# Fitting a helical minibinder to a transposase domain

A tyrosine offers a binder both an aromatic ring to lean against and a hydroxyl for hydrogen bonding. One sits between greasy helical surface and charged side chains on this target, a transposase domain-containing protein from Spirochaetaceae.

Target sequence: MTDKLFIFADSLCFFYSIIETAKLNGLNPYAYLKWLFENVVLLSEGESMEHLTPWNCDSVEVNKIML

Starting minibinder, 94 residues: SSLTKIVKELIDEAMDELYEEVQKDFGDDDDAVTIILTHFGAAMMGVKKAAKALKAAGEEDEEEAIKAIKKEVKEAKKDVKKAIKKLKEEKKNS

This is the structural model for those sequences.
Amino acid sequence: MTDKLFIFADSLCFFYSIIETAKLNGLNPYAYLKWLFENVVLLSEGESMEHLTPWNCDSVEVNKIML
Amino acid sequence: SSLTKIVKELIDEAMDELYEEVQKDFGDDDDAVTIILTHFGAAMMGVKKAAKALKAAGEEDEEEAIKAIKKEVKEAKKDVKKAIKKLKEEKKNS
Repeated sequence: MTDKLFIFADSLCFFYSIIETAKLNGLNPYAYLKWLFENVVLLSEGESMEHLTPWNCDSVEVNKIML
Repeated sequence: SSLTKIVKELIDEAMDELYEEVQKDFGDDDDAVTIILTHFGAAMMGVKKAAKALKAAGEEDEEEAIKAIKKEVKEAKKDVKKAIKKLKEEKKNS
């Protein structure tokens, strides 16, 4: 998987799925995306993103971004 | 550290601006908001990718790095606004 972190069609499918999953986990989807990008920009090489999934994040803290 | 702060600020500003536009036009249409936010995510990943590439290249010329990131943010906003326009046309026709 060279340089293919995202193919545009694959990226749309990925974000659609993760946004729907965020809603199912009680997250405001905009708050989740904003929180996600505030935490993933310039991650260290090799750093895991497992804690940033909708089912692993703290929905109370994330939802504070919205209202 | 300086580049990281600037990138976060640019992404944050772009997302807030685009979300305000989305709420104005589609606030209670959950499906439309989901589609537009999907385009947000995909477009902003390109910005993250550009920022990561600049960091991996080693020592950064901050002026050139900021210019490149602003260009990527502008392209991302353009892509999202195209999705908004398409959804507005579809609502007009239904």

That tyrosine is the target's Tyr30. The binder's first helix runs past it toward target Lys34, Glu38 and Val41, while its second covers target Leu12, Phe15, Tyr16 and Phe37. Every structure here, and every verdict on whether binding gains, loses or holds steady, comes from computation rather than measurement. Each mutant carries substitutions in the binder and is compared with the parent sequence, the best design up to that point.

## The two helices along the target's hydrophobic face

Val7 to Leu, in the first helix, is computed to be neutral. Either side chain rests against target Val41, so the extra carbon finds no new partner. The parent sequence stays.

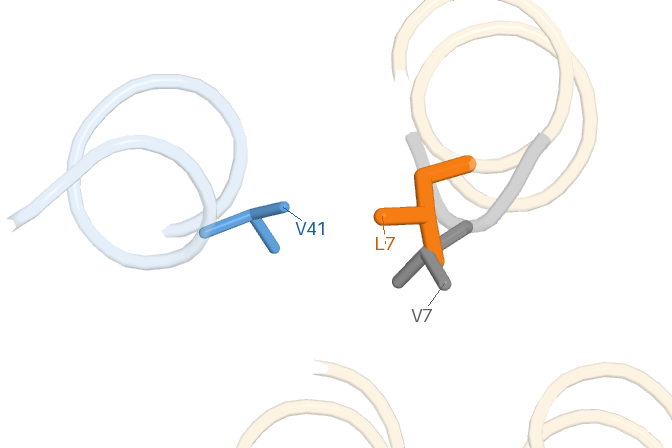
Val7 to Leu beside target Val41, with the old side chain in gray, the new one in orange and target residues in blue. In every panel, a dashed line is a polar contact in that particular model; the text counts only contacts that most of the models share.

Combining Asp16 to Glu, Leu37 to Asn and Gly41 to Val is computed to be strongly unfavorable, and no reliable binding mode emerges. In the parent sequence, Asp16 hydrogen-bonds to target Tyr30 and pairs with target Lys34. On the second helix, Leu37 meets target Pro29, Tyr30 and Leu33, and Gly41 grazes target Phe15 and Phe37. Altered reach, lost hydrophobic contact or crowding could each be responsible.

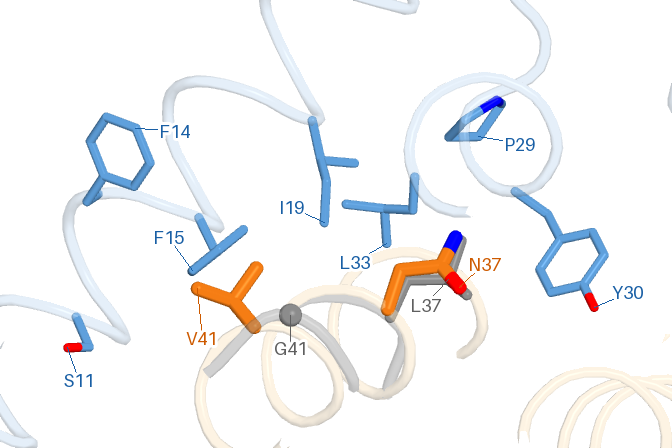
Leu37 to Asn and Gly41 to Val, laid onto the earlier design's pose near target Phe15, Pro29, Tyr30 and Leu33.

Asp12 to Pro, Leu37 to Ile and Phe40 to His together are also computed to be strongly unfavorable, leaving the binder's placement uncertain. Proline cannot keep Asp12's salt bridge to target Lys34 and may distort the first helix. The other substitutions alter side chains near target Leu33, so the cause is unresolved.

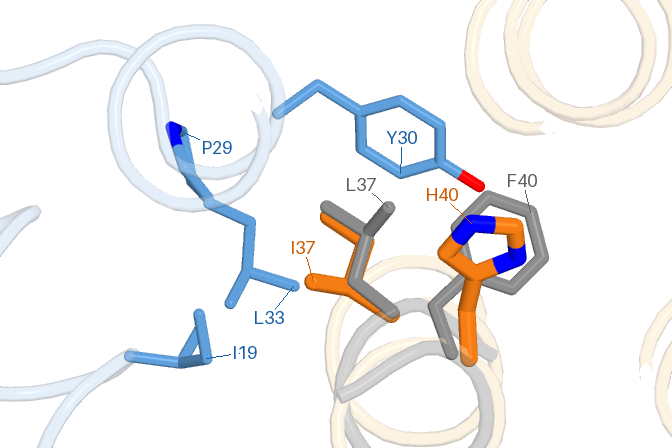
Leu37 to Ile and Phe40 to His near target Pro29, Tyr30 and Leu33.

A mutant with Met15 to Ile, Thr34 to Met and Thr38 to Arg is computed to be unfavorable, and its pose shifts. On the first helix, Ile15 reaches target Phe37 but loses methionine's contact with Leu33 and its backbone hydrogen bond to Tyr30. On the second, Met34 trades a hydrogen bond to target Lys23 for hydrophobic contacts. Arg38 pairs with target Asp10 but leaves Leu12 and Tyr16. The new contacts apparently fail to repay those lost.

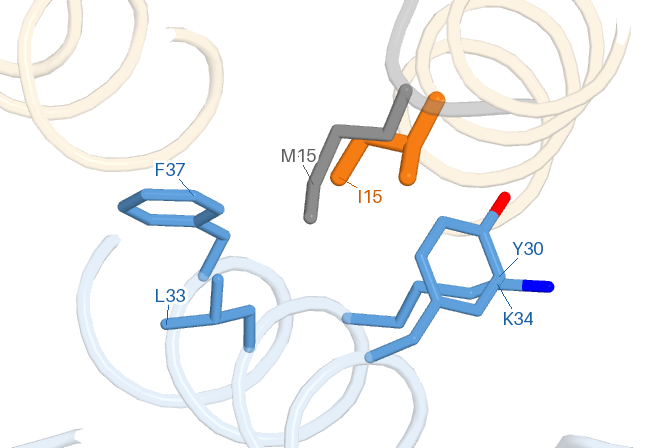
Met15 to Ile among target Tyr30, Leu33, Lys34 and Phe37.

On its own, Thr34 to Ser is computed to be neutral and is not kept. Serine preserves the hydrogen bond to target Lys23 while losing contact with target Tyr16, suggesting that threonine's methyl group contributes little.

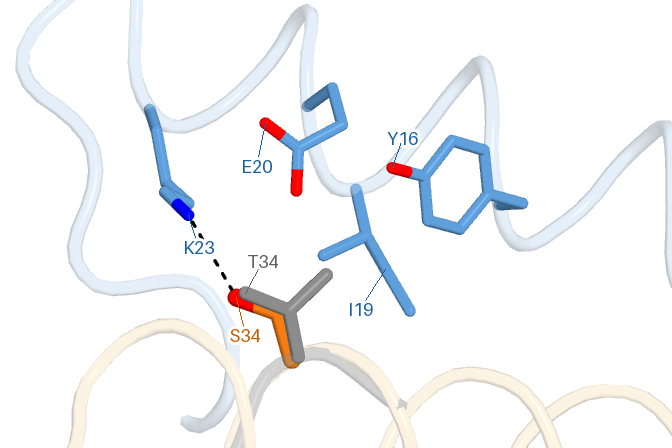
Thr34 to Ser near target Tyr16 and Lys23.

Asp12 to Lys, His39 to Leu and Gly41 to Phe are computed to be strongly unfavorable as a set, with no dependable model of the complex. Lysine puts a positive charge where aspartate paired with target Lys34, leucine replaces a ring touching target Leu12, and phenylalanine adds bulk where glycine had none. Repulsion and crowding are both plausible.

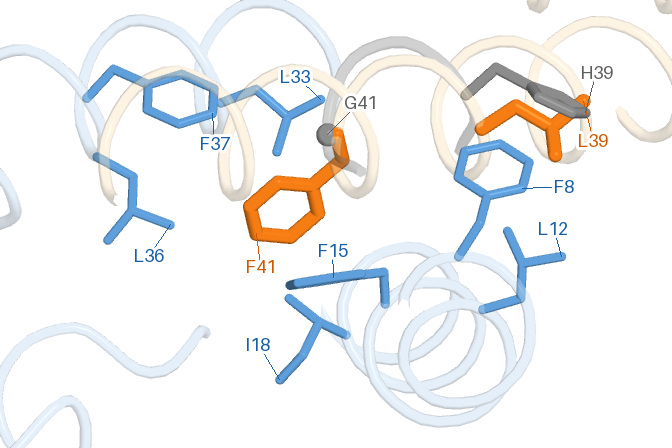
Gly41 to Phe and His39 to Leu near target Leu12, Phe15, Leu33 and Phe37.

Introducing Met15 to Trp, Thr34 to Tyr and Lys48 to Phe is computed to be unfavorable. Trp15 adds contact with target Phe37, and Phe48, on the second helix, with target Val41. However, Tyr34 does not keep threonine's hydrogen bond to target Lys23, and binder Asp30 loses its salt bridge to that lysine. Those polar losses may outweigh the extra aromatic surface.

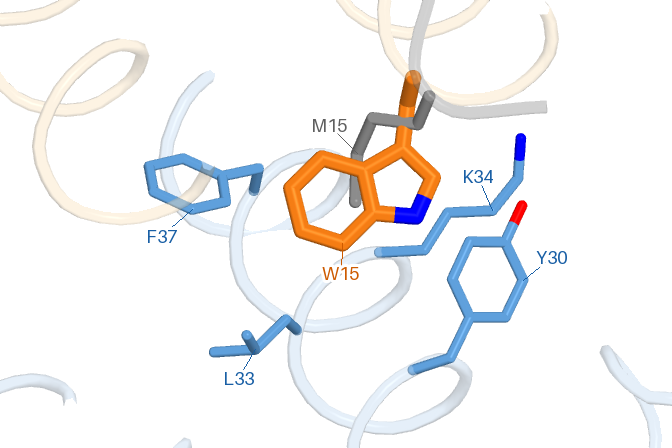
Met15 to Trp among target Tyr30, Leu33, Lys34 and Phe37.

## The surface from target Tyr30 to Leu42

Thr4 to Asp, Lys8 to Ile and Asp12 to Ser, all in the first helix, are together computed to be favorable. Asp4 touches target Val41 where threonine touched Leu42. Lys8 met only target Glu38, whereas Ile8 also covers Val41 and Leu42. Ser12 replaces the salt bridge to target Lys34 with a hydrogen bond and removes a negative charge near Glu38. Better hydrophobic coverage and less repulsion may both help. This mutant becomes the parent sequence.

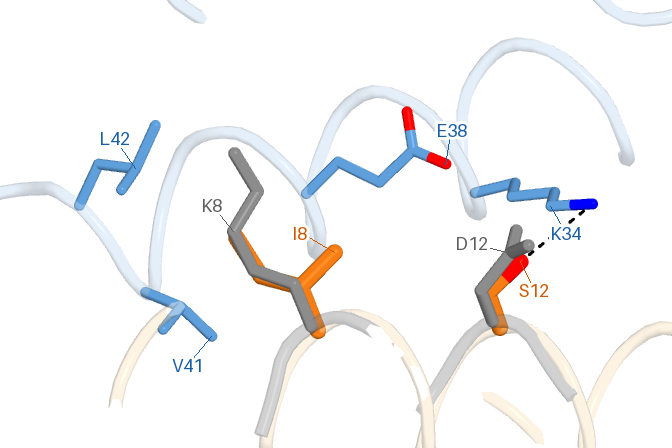
Lys8 to Ile and Asp12 to Ser beside target Lys34, Glu38, Val41 and Leu42.

The combination of Ile11 to Met, Asp16 to Glu and Gly41 to Arg is computed to be strongly unfavorable, and the binder cannot be placed with confidence. It alters Ile11's fit against target Phe37, lengthens the acid serving target Tyr30 and Lys34, and brings a large charged group toward hydrophobic surface. Every Gly41 replacement has fared badly, hinting at limited room, though none is tested alone.

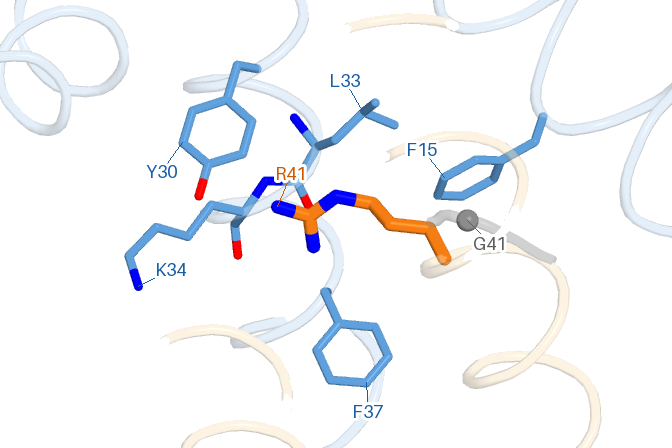
Gly41 to Arg near target Phe15, Leu33 and Phe37.

Together, Met15 to Leu, Tyr19 to Phe and Leu37 to Ile are computed to be strongly unfavorable. Leu15 retains only target Lys34, and Ile37 leaves target Pro29 and Tyr30 while gaining Ile19. Phe19, on the first helix, keeps target Tyr30 and adds Met66. The overall loosening around that tyrosine may explain the result.

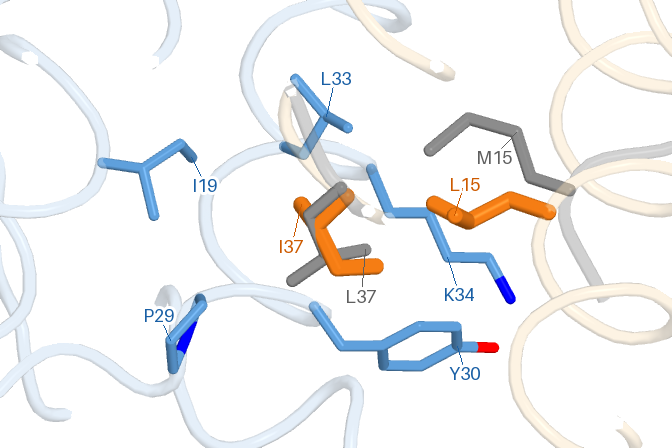
Leu37 to Ile and Met15 to Leu around target Pro29, Tyr30, Leu33 and Lys34.

Changing Asp4 to Glu, Asp30 to Leu and Lys48 to Met is computed to be neutral, so the parent sequence stands. Glu4 still touches target Val41, and position 30 only brushes target Lys23 in either model here. Met48 adds target Phe37, a gain possibly offset as binder Met15 and Asp16 lose backbone hydrogen bonds to target Tyr30.

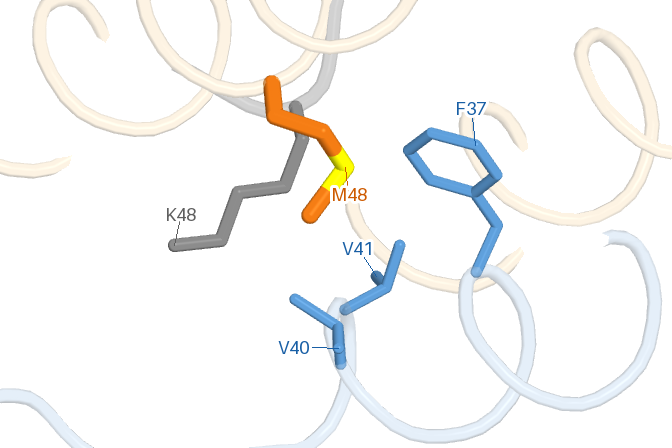
Lys48 to Met beside target Phe37, Val40 and Val41.

Met15 to Leu alone is computed to be favorable and enters the parent sequence. Leucine keeps methionine's contacts with target Tyr30, Leu33 and Lys34, although backbone hydrogen bonds to Tyr30 disappear. The contacts do not explain the gain; a less flexible side chain may cost less to fix in place. Its earlier poor showing probably reflects the accompanying substitutions.

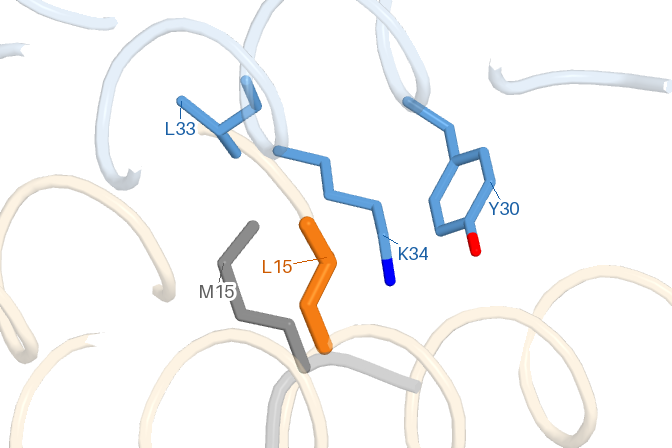
Met15 to Leu against target Tyr30, Leu33 and Lys34.

## The polar rim and the second helix

By itself, Asp30 to Leu is computed to be unfavorable. In this parent sequence the aspartate forms a salt bridge with target Lys23, which leucine hardly reaches. That pairing was not evident in the earlier neutral comparison, so its value may depend on context.

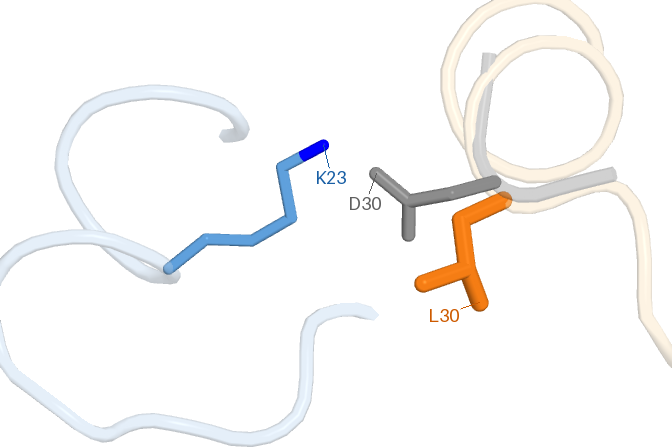
Asp30 to Leu near target Lys23.

Tyr19 to Gln is likewise computed to be unfavorable. Glutamine still touches target Tyr30, but binder Asp16 loses its hydrogen bond to that residue. An aromatic neighbor may help hold the arrangement together.

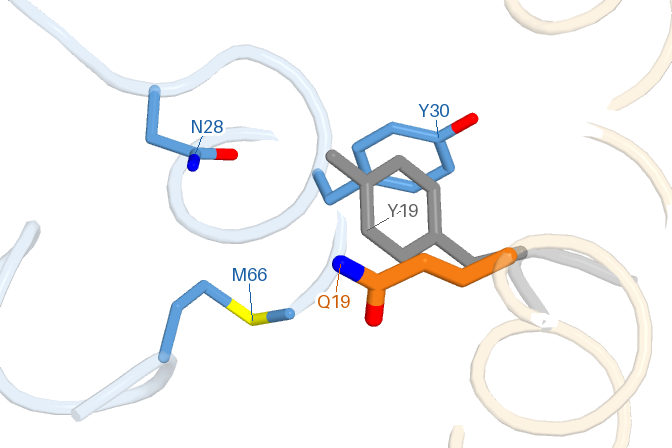
Tyr19 to Gln near target Asn28, Tyr30 and Met66.

For Lys48 to Val, Lys77 to Ile and Lys92 to Ala, the combined effect is computed to be neutral, and the mutant is set aside. Val48 exchanges target Val40 for Phe37 and Val41, while binder Lys52 gains hydrogen bonds to the target backbone, without evident net benefit. Positions 77 and 92, on the third helix, make no lasting contact with the target.

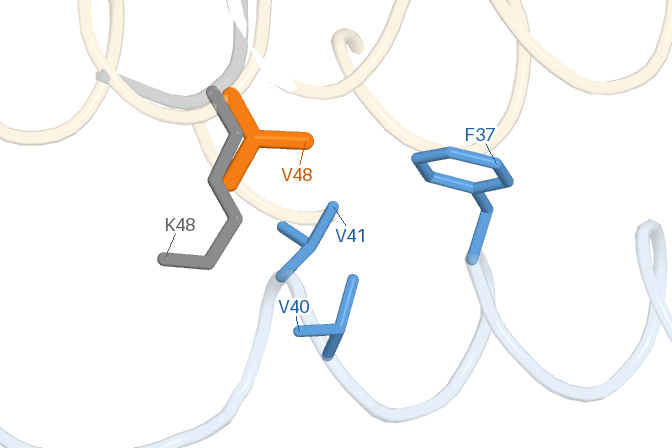
Lys48 to Val beside target Phe37, Val40 and Val41.

Leu37 to Tyr, Thr38 to Val and Phe40 to Leu are jointly computed to be strongly unfavorable. Val38 keeps threonine's partners and adds target Ile19, but Tyr37 loses target Leu33, and Leu40 gives up phenylalanine's marginal contact with it. Binder Leu15 also leaves that leucine, so a poorer fit around it is a possible cause.

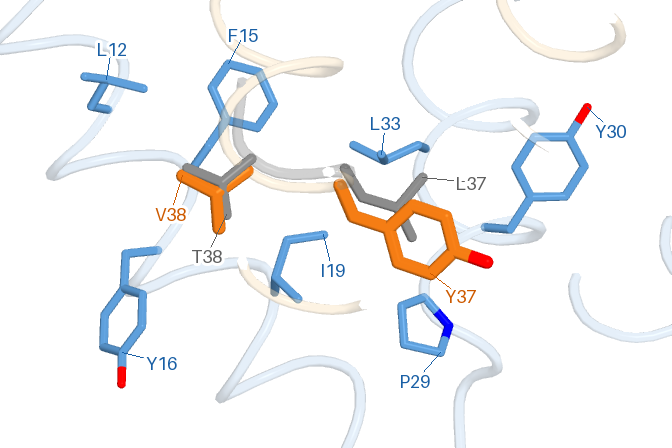
Thr38 to Val and Leu37 to Tyr near target Leu12, Phe15, Tyr16, Pro29, Tyr30 and Leu33.

Phe40 to Met, combined with Lys48 to Val and Lys77 to Ile, is computed to be favorable and is carried forward. Met40 reaches target Tyr30, Val48 meets target Phe37 and Val40, and Ile77 stays off the interface. Binder Leu15 and Asp16 regain backbone hydrogen bonds to target Tyr30. Leu15 and Leu37 lose target Leu33, so that contact seems expendable when Tyr30 is well engaged. The preceding neutral result with Val48 and Ile77 points toward Met40, but no mutant isolates it.

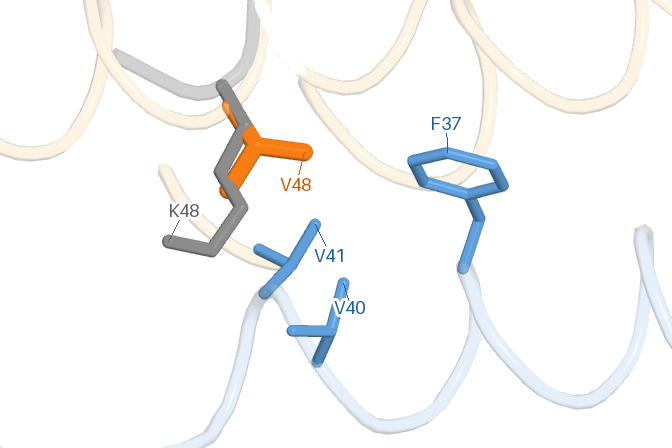
Lys48 to Val against target Phe37, Val40 and Val41.

## What this target asks of a binder

The best design overall carries Asp4, Ile8, Ser12, Leu15, Met40, Val48 and Ile77. It is computed to be far more favorable than the start, with a confidently modelled interface.

Final sequence: SSLDKIVIELISEALDELYEEVQKDFGDDDDAVTIILTHMGAAMMGVVKAAKALKAAGEEDEEEAIKAIKKEVKEAIKDVKKAIKKLKEEKKNS

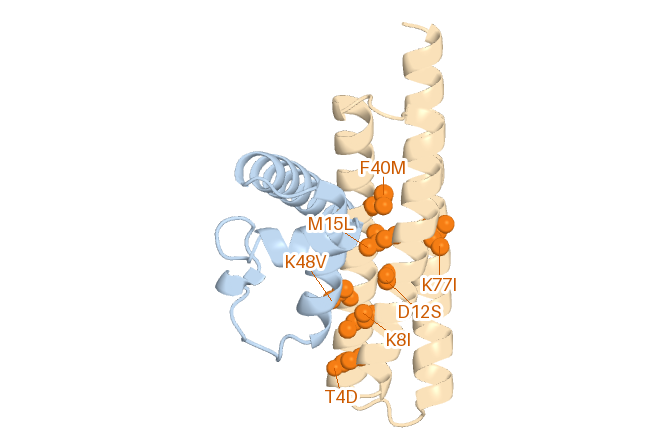
The whole final complex, with the target pale blue, the binder pale orange and side chains that differ from the start as orange spheres.

The predictions favor surrounding target Tyr30 with leucines at binder positions 15 and 37, an aromatic ring at 19, methionine at 40 and a hydrogen-bonding aspartate at 16. They favor moderately sized hydrophobic side chains at 7, 8, 11 and 48 along target Phe37, Val40, Val41 and Leu42, with Thr38 and Met45 covering target Phe15. The target's lysines suit polar partners: Ser12 and Asp16 for Lys34, and Asp30 plus a small hydroxyl side chain at 34 for Lys23.

The predictions argue against enlarging Gly41, replacing Leu37, lengthening Asp16, putting proline or lysine at 12, or adding bulk at 34. These warnings come from combined substitutions, so each remains tentative.